A glutamate on one of the target's helices is the most distinctive residue of this site, which also takes in a neighboring strand. The target is an acylphosphatase from Weissella, and the binder is a nanobody, numbered sequentially along its chain.

Target sequence: MTIQAIQVQVTGRVQGVGFRYFVKLEAKRLGLVGSATNQADGSVLALAQGEETVLADFIDFLTHRQPAPYGRVDAVQQKIVAVNPQLTRFETH

Starting nanobody: QVQLQESGGGLVQAGGSLKLSCTASGLTNEVYNMGWFRQIARKKREFVASISALSGRTNYLDSVKGRFIISRDDAKNTLYLQMNSLKPEDTAVYYCAAPKSLRLSTNEEDYDYWGQGTQVTVSS

A model of the two together, with the target as the first chain:
């Protein structure tokens, strides 16, 4: 199984609504490492690193589950990024 | 609007080769998995090959392994199927397809976008 990394831009009402906490919780449940970081434009930038099939589950979560009850995910845009073998956990910033 | 357009089909003698192309436009994500399916007359559409956007990992129908090669050129937004050592049983309409999901699948119901198809006919 090959470790991959993706960068995911999440737009919508995703700041100030607990979104990054729910993302961190799901990422940990899936065994992913990376981060979820608030951006100046109001979006959240997630970095997720793990096995390919688990990354697909993570994207499905972000796209379909609407995990923050007072928020709303409007769009998810993903791209491949380089694997960082030093990452050991999933953090929020 | 997402559009997939196949080309490269035609008539070829058994043992010959063809290269199919599929151009994609209107995609909203920067990466998509892609695949090829085929419809043999009076049969269910069957999986032929797929390629992962994340890893480049490929799946093939067992009967085409070693003869068909799926590949992609991201700069041209183009998917290819190199078909070698063609047999009469490869005669079918070939379809290009892409899912919204990043999950690599051999199941046609997991694919959301489809081309119009291109006919491949292999004569004996």
């Amino acid at each position: 199984m090959t470790i991959q990394a993706i960068q995911v831009q999440v737009t919508g009402r995703v700041q100030g609504v607990g979104f990054r906490y729910f993302v961190k919780l799901e990422a940990k449940r899936l065994g992913l490492v990376g981060s979820a970081t608030n951006q100046a434009d109001g979006s959240v930038l997630a970095l997720a690193q793990g096995e390919e099939t688990v990354l697909a589950d993570f994207i499905d979560f972000l796209t379909h589950r609407q995990p923050a009850p007072y928020g709303r995910v409007d769009a998810v845009q993903q791209k491949i990024v380089a694997v960082n073998p030093q990452l050991t956990r999933f953090e929020t910033h | 609007q997402v559009q997939l357009q196949e080309s490269g089909g035609g008539l070829v003698q058994a043992g010959g080769s063809l290269k199919l192309s599929c151009t994609a436009s209107g995609l909203t994500n920067e990466v998509y998995n892609m695949g090829w399916f085929r419809q043999i007359a009076r049969k269910k559409r069957e999986f032929v090959a797929s390629i992962s956007a994340l890893s480049g990992r490929t799946n093939y129908l067992d009967s085409v392994k070693g003869r068909f090669i799926i590949s992609r050129d991201d700069a041209k937004n183009t998917l290819y199927l190199q078909m070698n050592s063609l047999k009469p049983e490869d005669t079918a309409v070939y379809y290009c397809a892409a899912p919204k999901s990043l999950r690599l699948s051999t199941n046609e119901e997991d694919y959301d976008y489809w081309g119009q198809g291109t006919q491949v006919t292999v004569s004996s």

All structures and binding changes here come from computation on predicted interfaces, and none is measured.

That glutamate is the target's Glu52. At the start, the binder's CDR2 hydrogen-bonds to it through Ser52 and Ser55 and forms a salt bridge through Arg57. CDR3 reaches further along the same helix, while CDR1 lies against the strand at the target's Lys79 and Ile80. Each mutant is made from, and compared with, the best design so far, which I call the reference.

If N29Y and S52N are introduced, the predicted verdict is impaired binding. In the reference, the binder's Asn29 only grazes the target's Val76, Gln77 and Gln78, while Ser52 hydrogen-bonds to Glu52. Both replacements are larger and may crowd the interface, but the mutant cannot be placed reliably, and either change could be responsible.

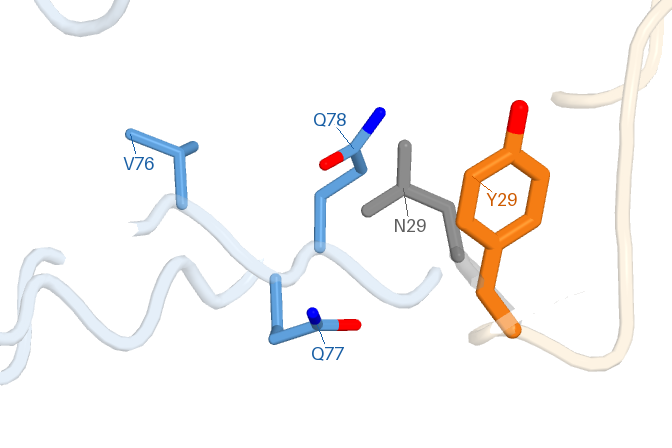
N29Y is laid onto the earlier pose near the target's Val76, Gln77 and Gln78, with the old side chain gray, the new one orange and target residues blue. Only one of the repeated predictions is pictured each time, with dashes for its possible hydrogen bonds; the text goes by what most predictions agree on, which may be fewer bonds.

The binder bearing R57Y and R103I is expected to engage the target less tightly than the reference does. Arg57 pairs with the target's Glu52, and CDR3's Arg103 with its Asp57. Neither replacement can form a salt bridge, and no dependable pose emerges. Their separate costs are unknown.

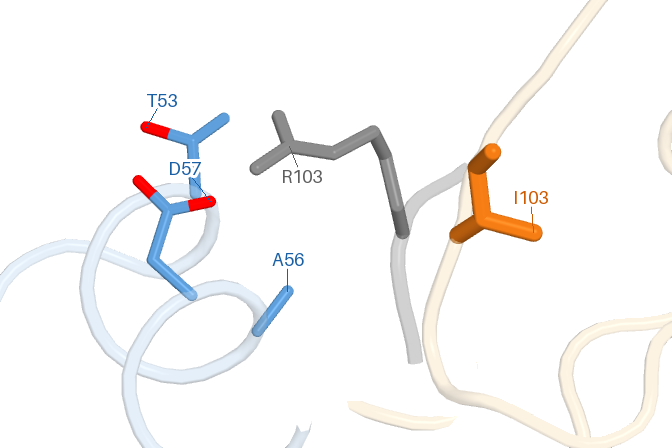
R103I is laid onto the earlier pose beside the target's Thr53, Ala56 and Asp57.

What is modeled next is T28I with S52H, and the pair appears to impair binding. The binder's Thr28 only brushes the target's Gln77, whereas Ser52 bonds to Glu52. The mutant's placement is uncertain, but an imidazole ring may well be too big for a spot that a small hydroxyl fills.

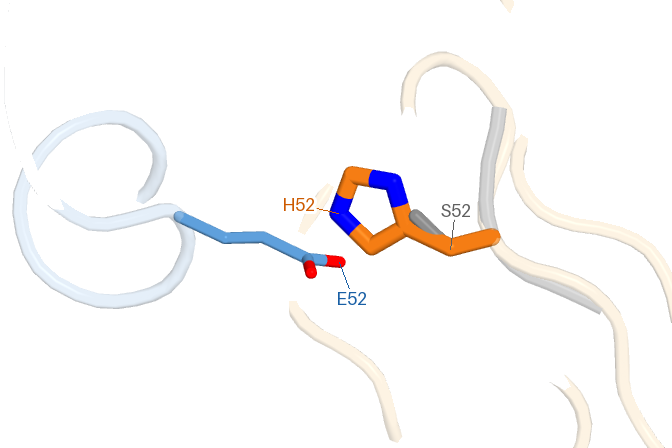
S52H is laid onto the earlier pose next to the target's Glu52.

In the computational screen, T28A with R103N is predicted to weaken binding. Alanine trims a side chain at the fringe of the target's Gln77, and asparagine is too short and neutral to reproduce the salt bridge to Asp57. I suspect the latter matters more, though there is no trustworthy pose to check.

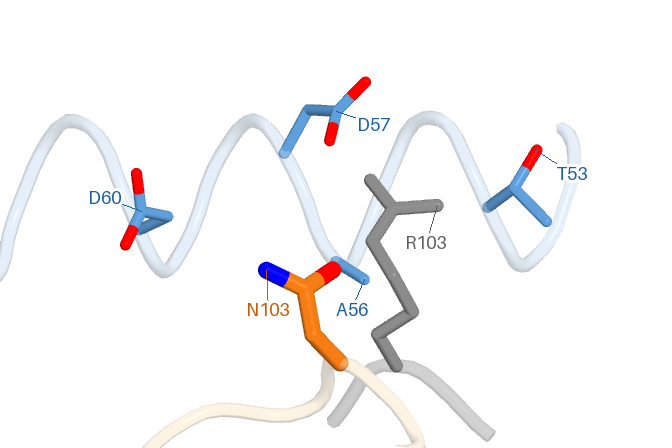
R103N is shown with the target's Thr53, Ala56, Asp57 and Asp60.

Predicted binding strength for the V31S, Y32L mutant is higher than for the reference. In CDR1, Val31 simply rests against the target's Ile80. Ser31 makes backbone-to-backbone hydrogen bonding with Gln78, adds bonding between a backbone and a side chain there, hydrogen-bonds to the Ile80 backbone, and lies against Lys79 and Ile80. Tyr32 has no lasting contact, Leu32 just reaches Gln78, and CDR2's Leu54 picks up the target's Leu55. A small polar residue plausibly lets the loop approach the strand's exposed backbone, although neither change is tested alone. Both are carried forward.

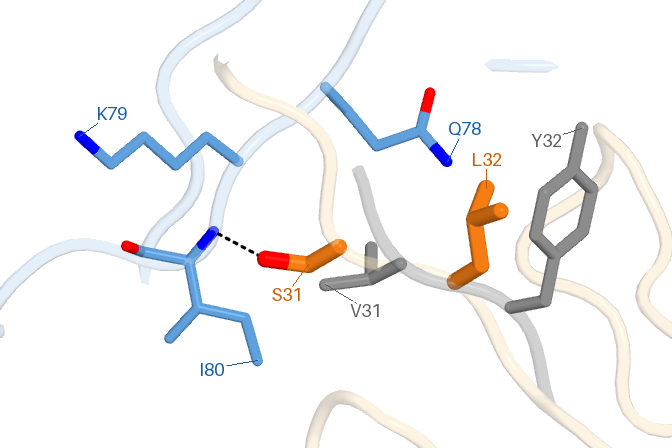
V31S and Y32L are shown with the target's Gln78, Lys79 and Ile80.

In the S31R, R57K mutant, modeled recognition of the target is far poorer than in the reference. Arginine puts a long chain where Ser31 nestles against the strand. Lysine keeps the charge facing the target's Glu52 but lacks arginine's broad hydrogen-bonding head. No convincing pose is found, and either change might be the cause.

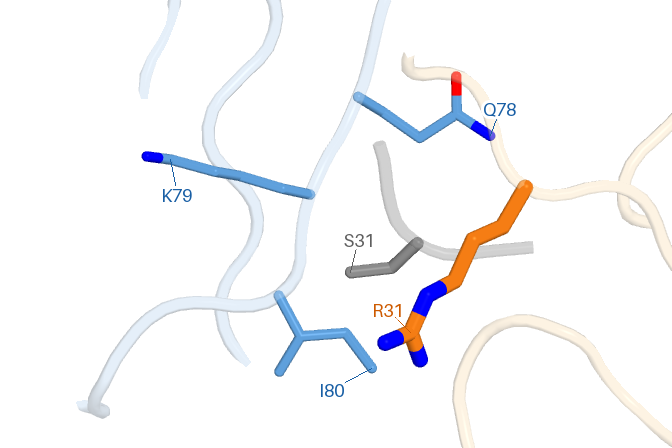
S31R is shown with the target's Gln78, Lys79 and Ile80.

If T28I and R57G go in, the prediction is weaker binding. The binder's Thr28 loses its faint touch on the target's Gln77, and glycine gives up the salt bridge to Glu52, leaving neither position in steady contact. The salt bridge looks like the greater loss, but the changes are not separated.

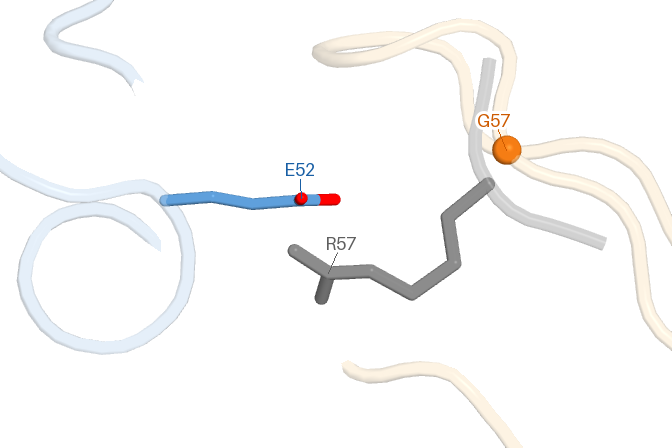
R57G is shown with the target's Glu52.

The binder bearing E30Q is predicted to hold the target more tightly than the reference does. CDR1's Glu30 by now sits against the target's Gln77, and Gln30 does the same, so the contacts do not explain the gain. Shedding a negative charge may help near a site rich in acidic residues. This mutant becomes the reference.

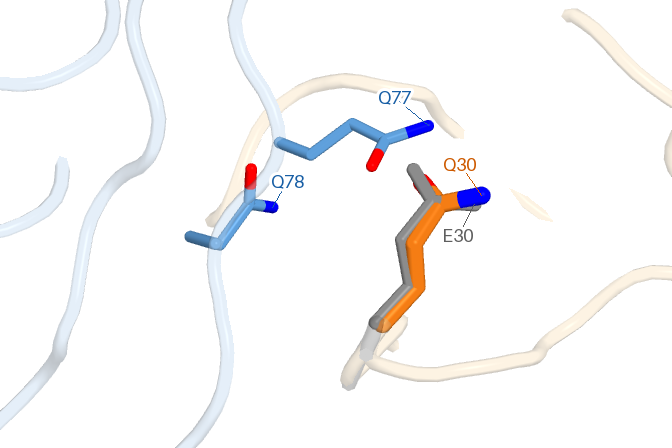
E30Q is shown with the target's Gln77 and Gln78.

Modeled on its own, K100R appears to leave binding about the same. This CDR3 position has a backbone hydrogen bond with the target's Gln78 whether it holds lysine or arginine, which fits an indifference to swapping one long cation for another. The reference keeps Lys100.

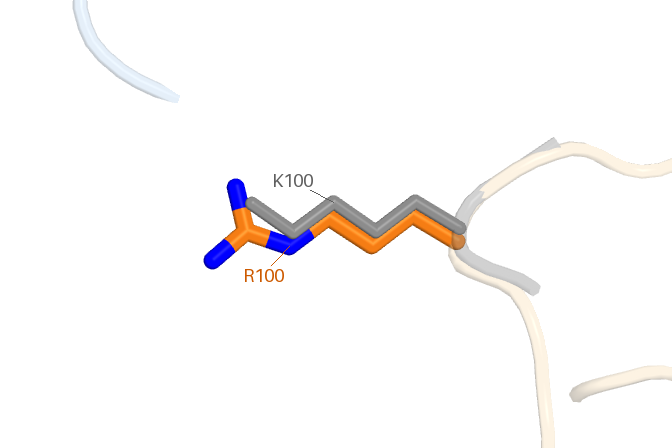
K100R is shown, with no target residue close enough to be drawn.

The calculation has R103Y strengthening binding. In the reference, Arg103 leans on the target's Ala56 and forms salt bridges with Asp57 and Asp60. Tyr103 spreads across those same residues and hydrogen-bonds to Asp57. Elsewhere, the binder's Leu54 gains contact with the target's Ile6, and its Ser101 loses a hydrogen bond to Asp60. So an acidic patch need not be met with a positive charge. Exposed salt bridges compete with water, and a ring that covers the helix while offering a hydroxyl may be the better bargain. Tyr103 is carried forward.

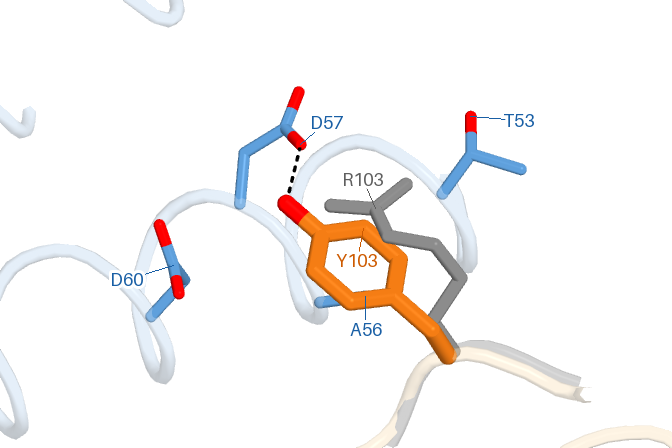
R103Y is shown with the target's Thr53, Ala56, Asp57 and Asp60.

Computed binding strength for the N29W mutant is far lower than for the reference. The binder's Asn29 now hydrogen-bonds to the target's Lys79. Tryptophan trades that bond for contact with Gln9 and Gln77, and Leu54 slips away from the target's Ile6. The bulky ring seems to disturb the seating beyond its own loop.

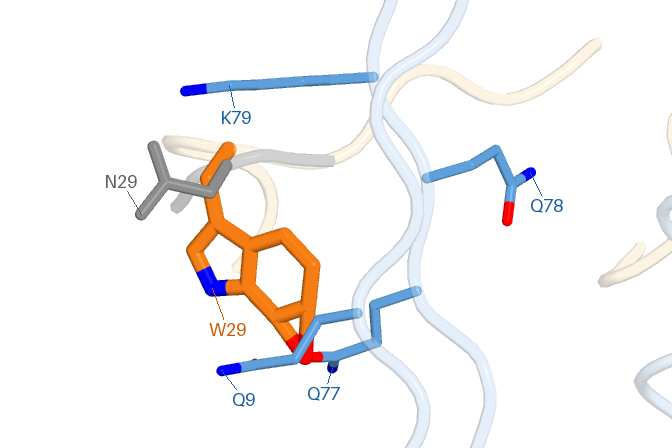
N29W is shown with the target's Gln9, Gln77, Gln78 and Lys79.

In the L102I mutant, predicted recognition is much poorer than in the reference. CDR3's Leu102 fits against the target's Ala56, Ile59 and Gln78, where helix meets strand, and with isoleucine the complex has no reliable pose. The two residues are equally large and similarly greasy, so shape is the likely issue: isoleucine branches right next to the backbone.

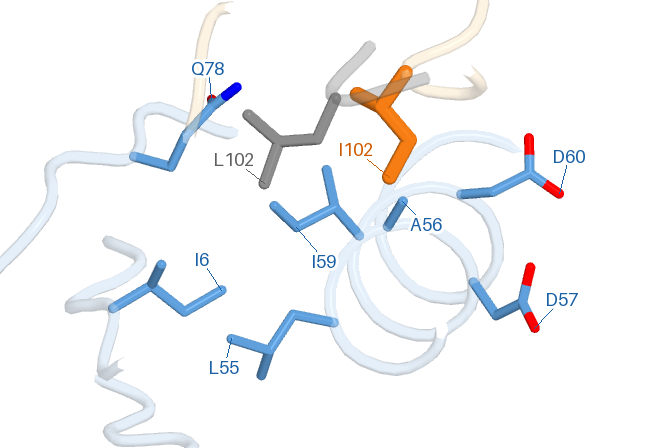
L102I is shown with the target's Ile6, Leu55, Ala56, Asp57, Ile59, Asp60 and Gln78.

If S55G and K100N are introduced, the expected result is severely impaired binding. Glycine removes the hydroxyl with which the binder's Ser55 holds the target's Glu52, and it may loosen CDR2. Asparagine shortens and neutralizes position 100, whose bond with Gln78 involves backbone. With the placement unresolved, I cannot divide the blame.

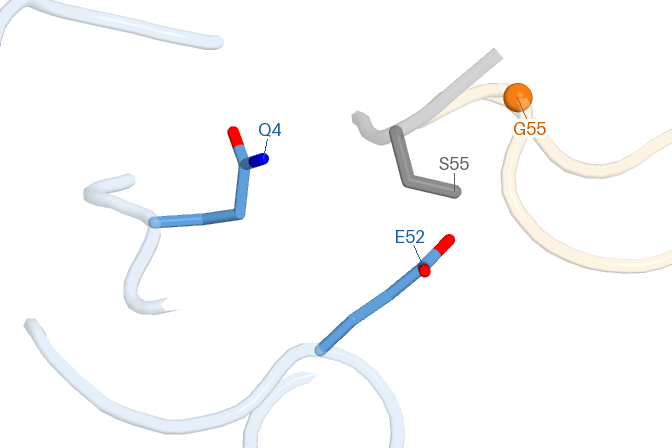
S55G is shown with the target's Gln4 and Glu52.

The binder bearing K100R, this time alongside Tyr103, is predicted to engage the target about as tightly as the reference does. Lys100's backbone hydrogen bond with the target's Gln78 fades to a glancing contact for Arg100, with little apparent consequence. The reference stays as it is.

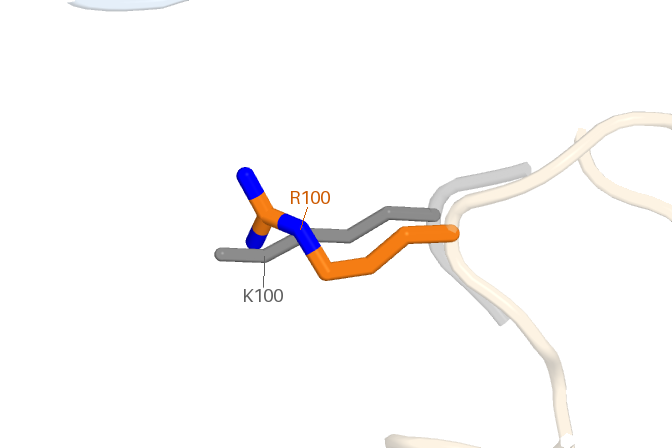
K100R is shown in the Tyr103 background, with no target residue near enough to draw.

The model next takes L54P with Y103N, which appears to impair binding greatly. The binder's Leu54 lies among the target's Gln4, Ile6, Glu52, Leu55 and Ile80, with a backbone hydrogen bond to Gln4. Proline has less reach and no backbone NH, while asparagine cannot cover the helix as Tyr103 does. Either loss could explain why no credible pose remains.

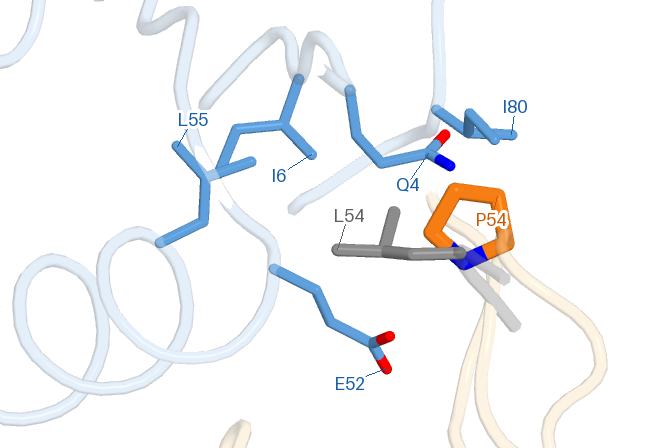
L54P is laid onto the earlier pose among the target's Gln4, Ile6, Glu52, Leu55 and Ile80.

In the screen, S52Y with Y103F is predicted to weaken binding sharply. A large ring replaces the binder's small serine at the target's Glu52, and phenylalanine lacks the hydroxyl that presumably bonds to Asp57. The pose is uncertain, and because of the accompanying change, this does not prove that the Tyr103 hydroxyl is essential.

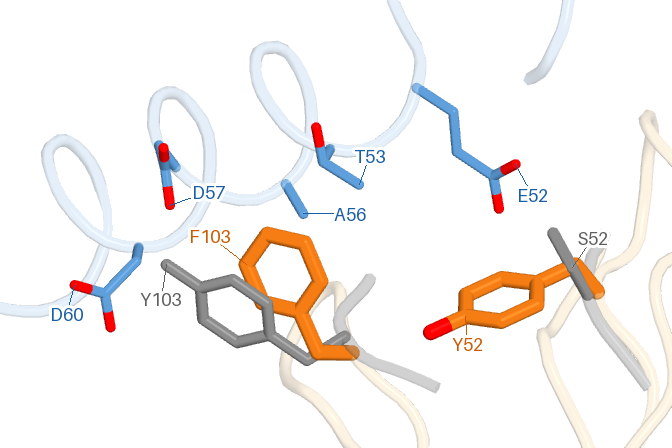
Y103F and S52Y are laid onto the earlier pose with the target's Glu52, Thr53, Ala56, Asp57 and Asp60.

Binding strength for the S55N, Y103A mutant is computed to be far below that of the reference. Asparagine can donate a hydrogen bond, but perhaps not with the geometry Ser55 offers the target's Glu52. Alanine removes the ring lying over Ala56, Asp57 and Asp60. The model settles on no firm arrangement, so both changes remain suspects.

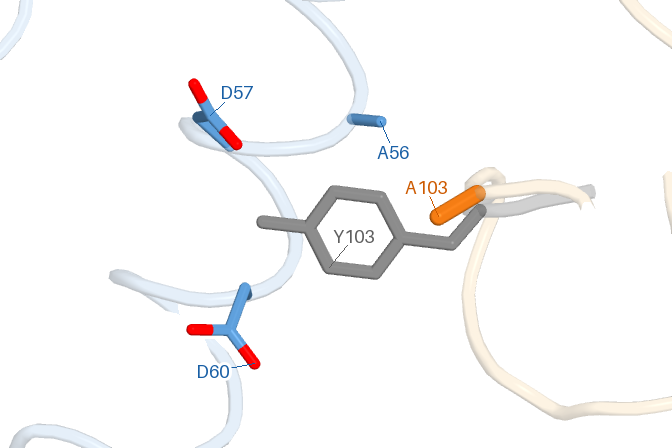
Y103A is shown with the target's Ala56, Asp57 and Asp60.

In the P99A, K100R mutant, predicted recognition of the target is improved over the reference. Neither proline nor alanine at the binder's position 99 makes steady contact, and Arg100 keeps the backbone hydrogen bond with the target's Gln78, so the contacts offer no explanation. Since K100R alone is neutral on this same reference, the gain points to P99A or to the combination, perhaps because CDR3 settles more easily without the proline. Both changes are kept.

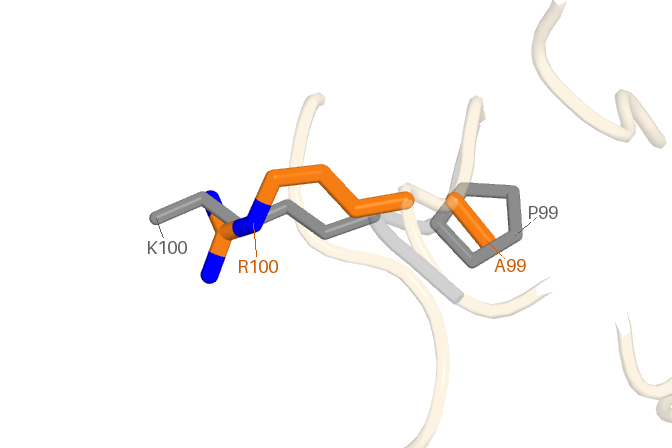
P99A and K100R are shown, with no target residue close enough to be drawn.

That last mutant is the best design overall. It carries E30Q, V31S, Y32L, P99A, K100R and R103Y, has a confidently modeled interface, and is predicted to bind far better than the starting nanobody.

Final nanobody: QVQLQESGGGLVQAGGSLKLSCTASGLTNQSLNMGWFRQIARKKREFVASISALSGRTNYLDSVKGRFIISRDDAKNTLYLQMNSLKPEDTAVYYCAAARSLYLSTNEEDYDYWGQGTQVTVSS

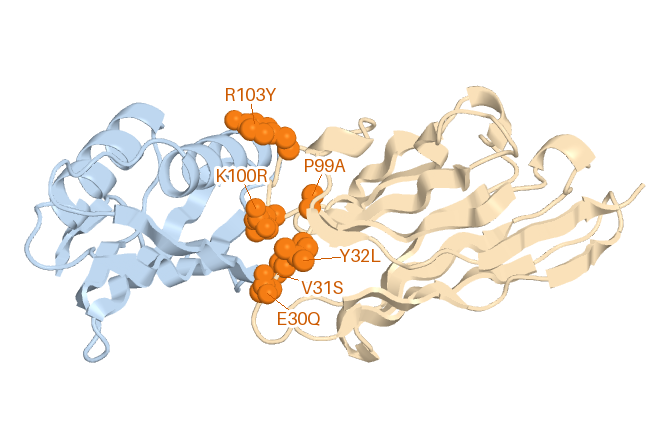
The final complex is shown with the target pale blue, the binder pale orange and the side chains that differ from the start as orange spheres.

So what does this target want? At its Glu52, the predictions favor small hydroxyls and an arginine, supplied by the binder's Ser52, Ser55 and Arg57. Every mutant altering one of them fares worse, though always with a second change present. Between helix and strands they favor leucines, with the binder's Leu54 against the target's Ile6, Leu55 and Ile80, and Leu102 against Ala56 and Ile59. Over the target's Asp57 and Asp60, tyrosine at binder position 103 is preferred to arginine.

Along the target's strand from Gln77 to Ile80, the predictions favor a close, polar CDR1, with Asn29 bonding to Lys79, a neutral Gln30, and a small Ser31, which arrives together with Leu32, meeting the backbone. Binder position 100 accepts lysine or arginine, and alanine at 99 is favored alongside the arginine. The clearest things to avoid are tryptophan at 29 and isoleucine at 102. The paired changes also caution against bulk at 31 or 52, proline at 54, and short side chains at 57 or 103.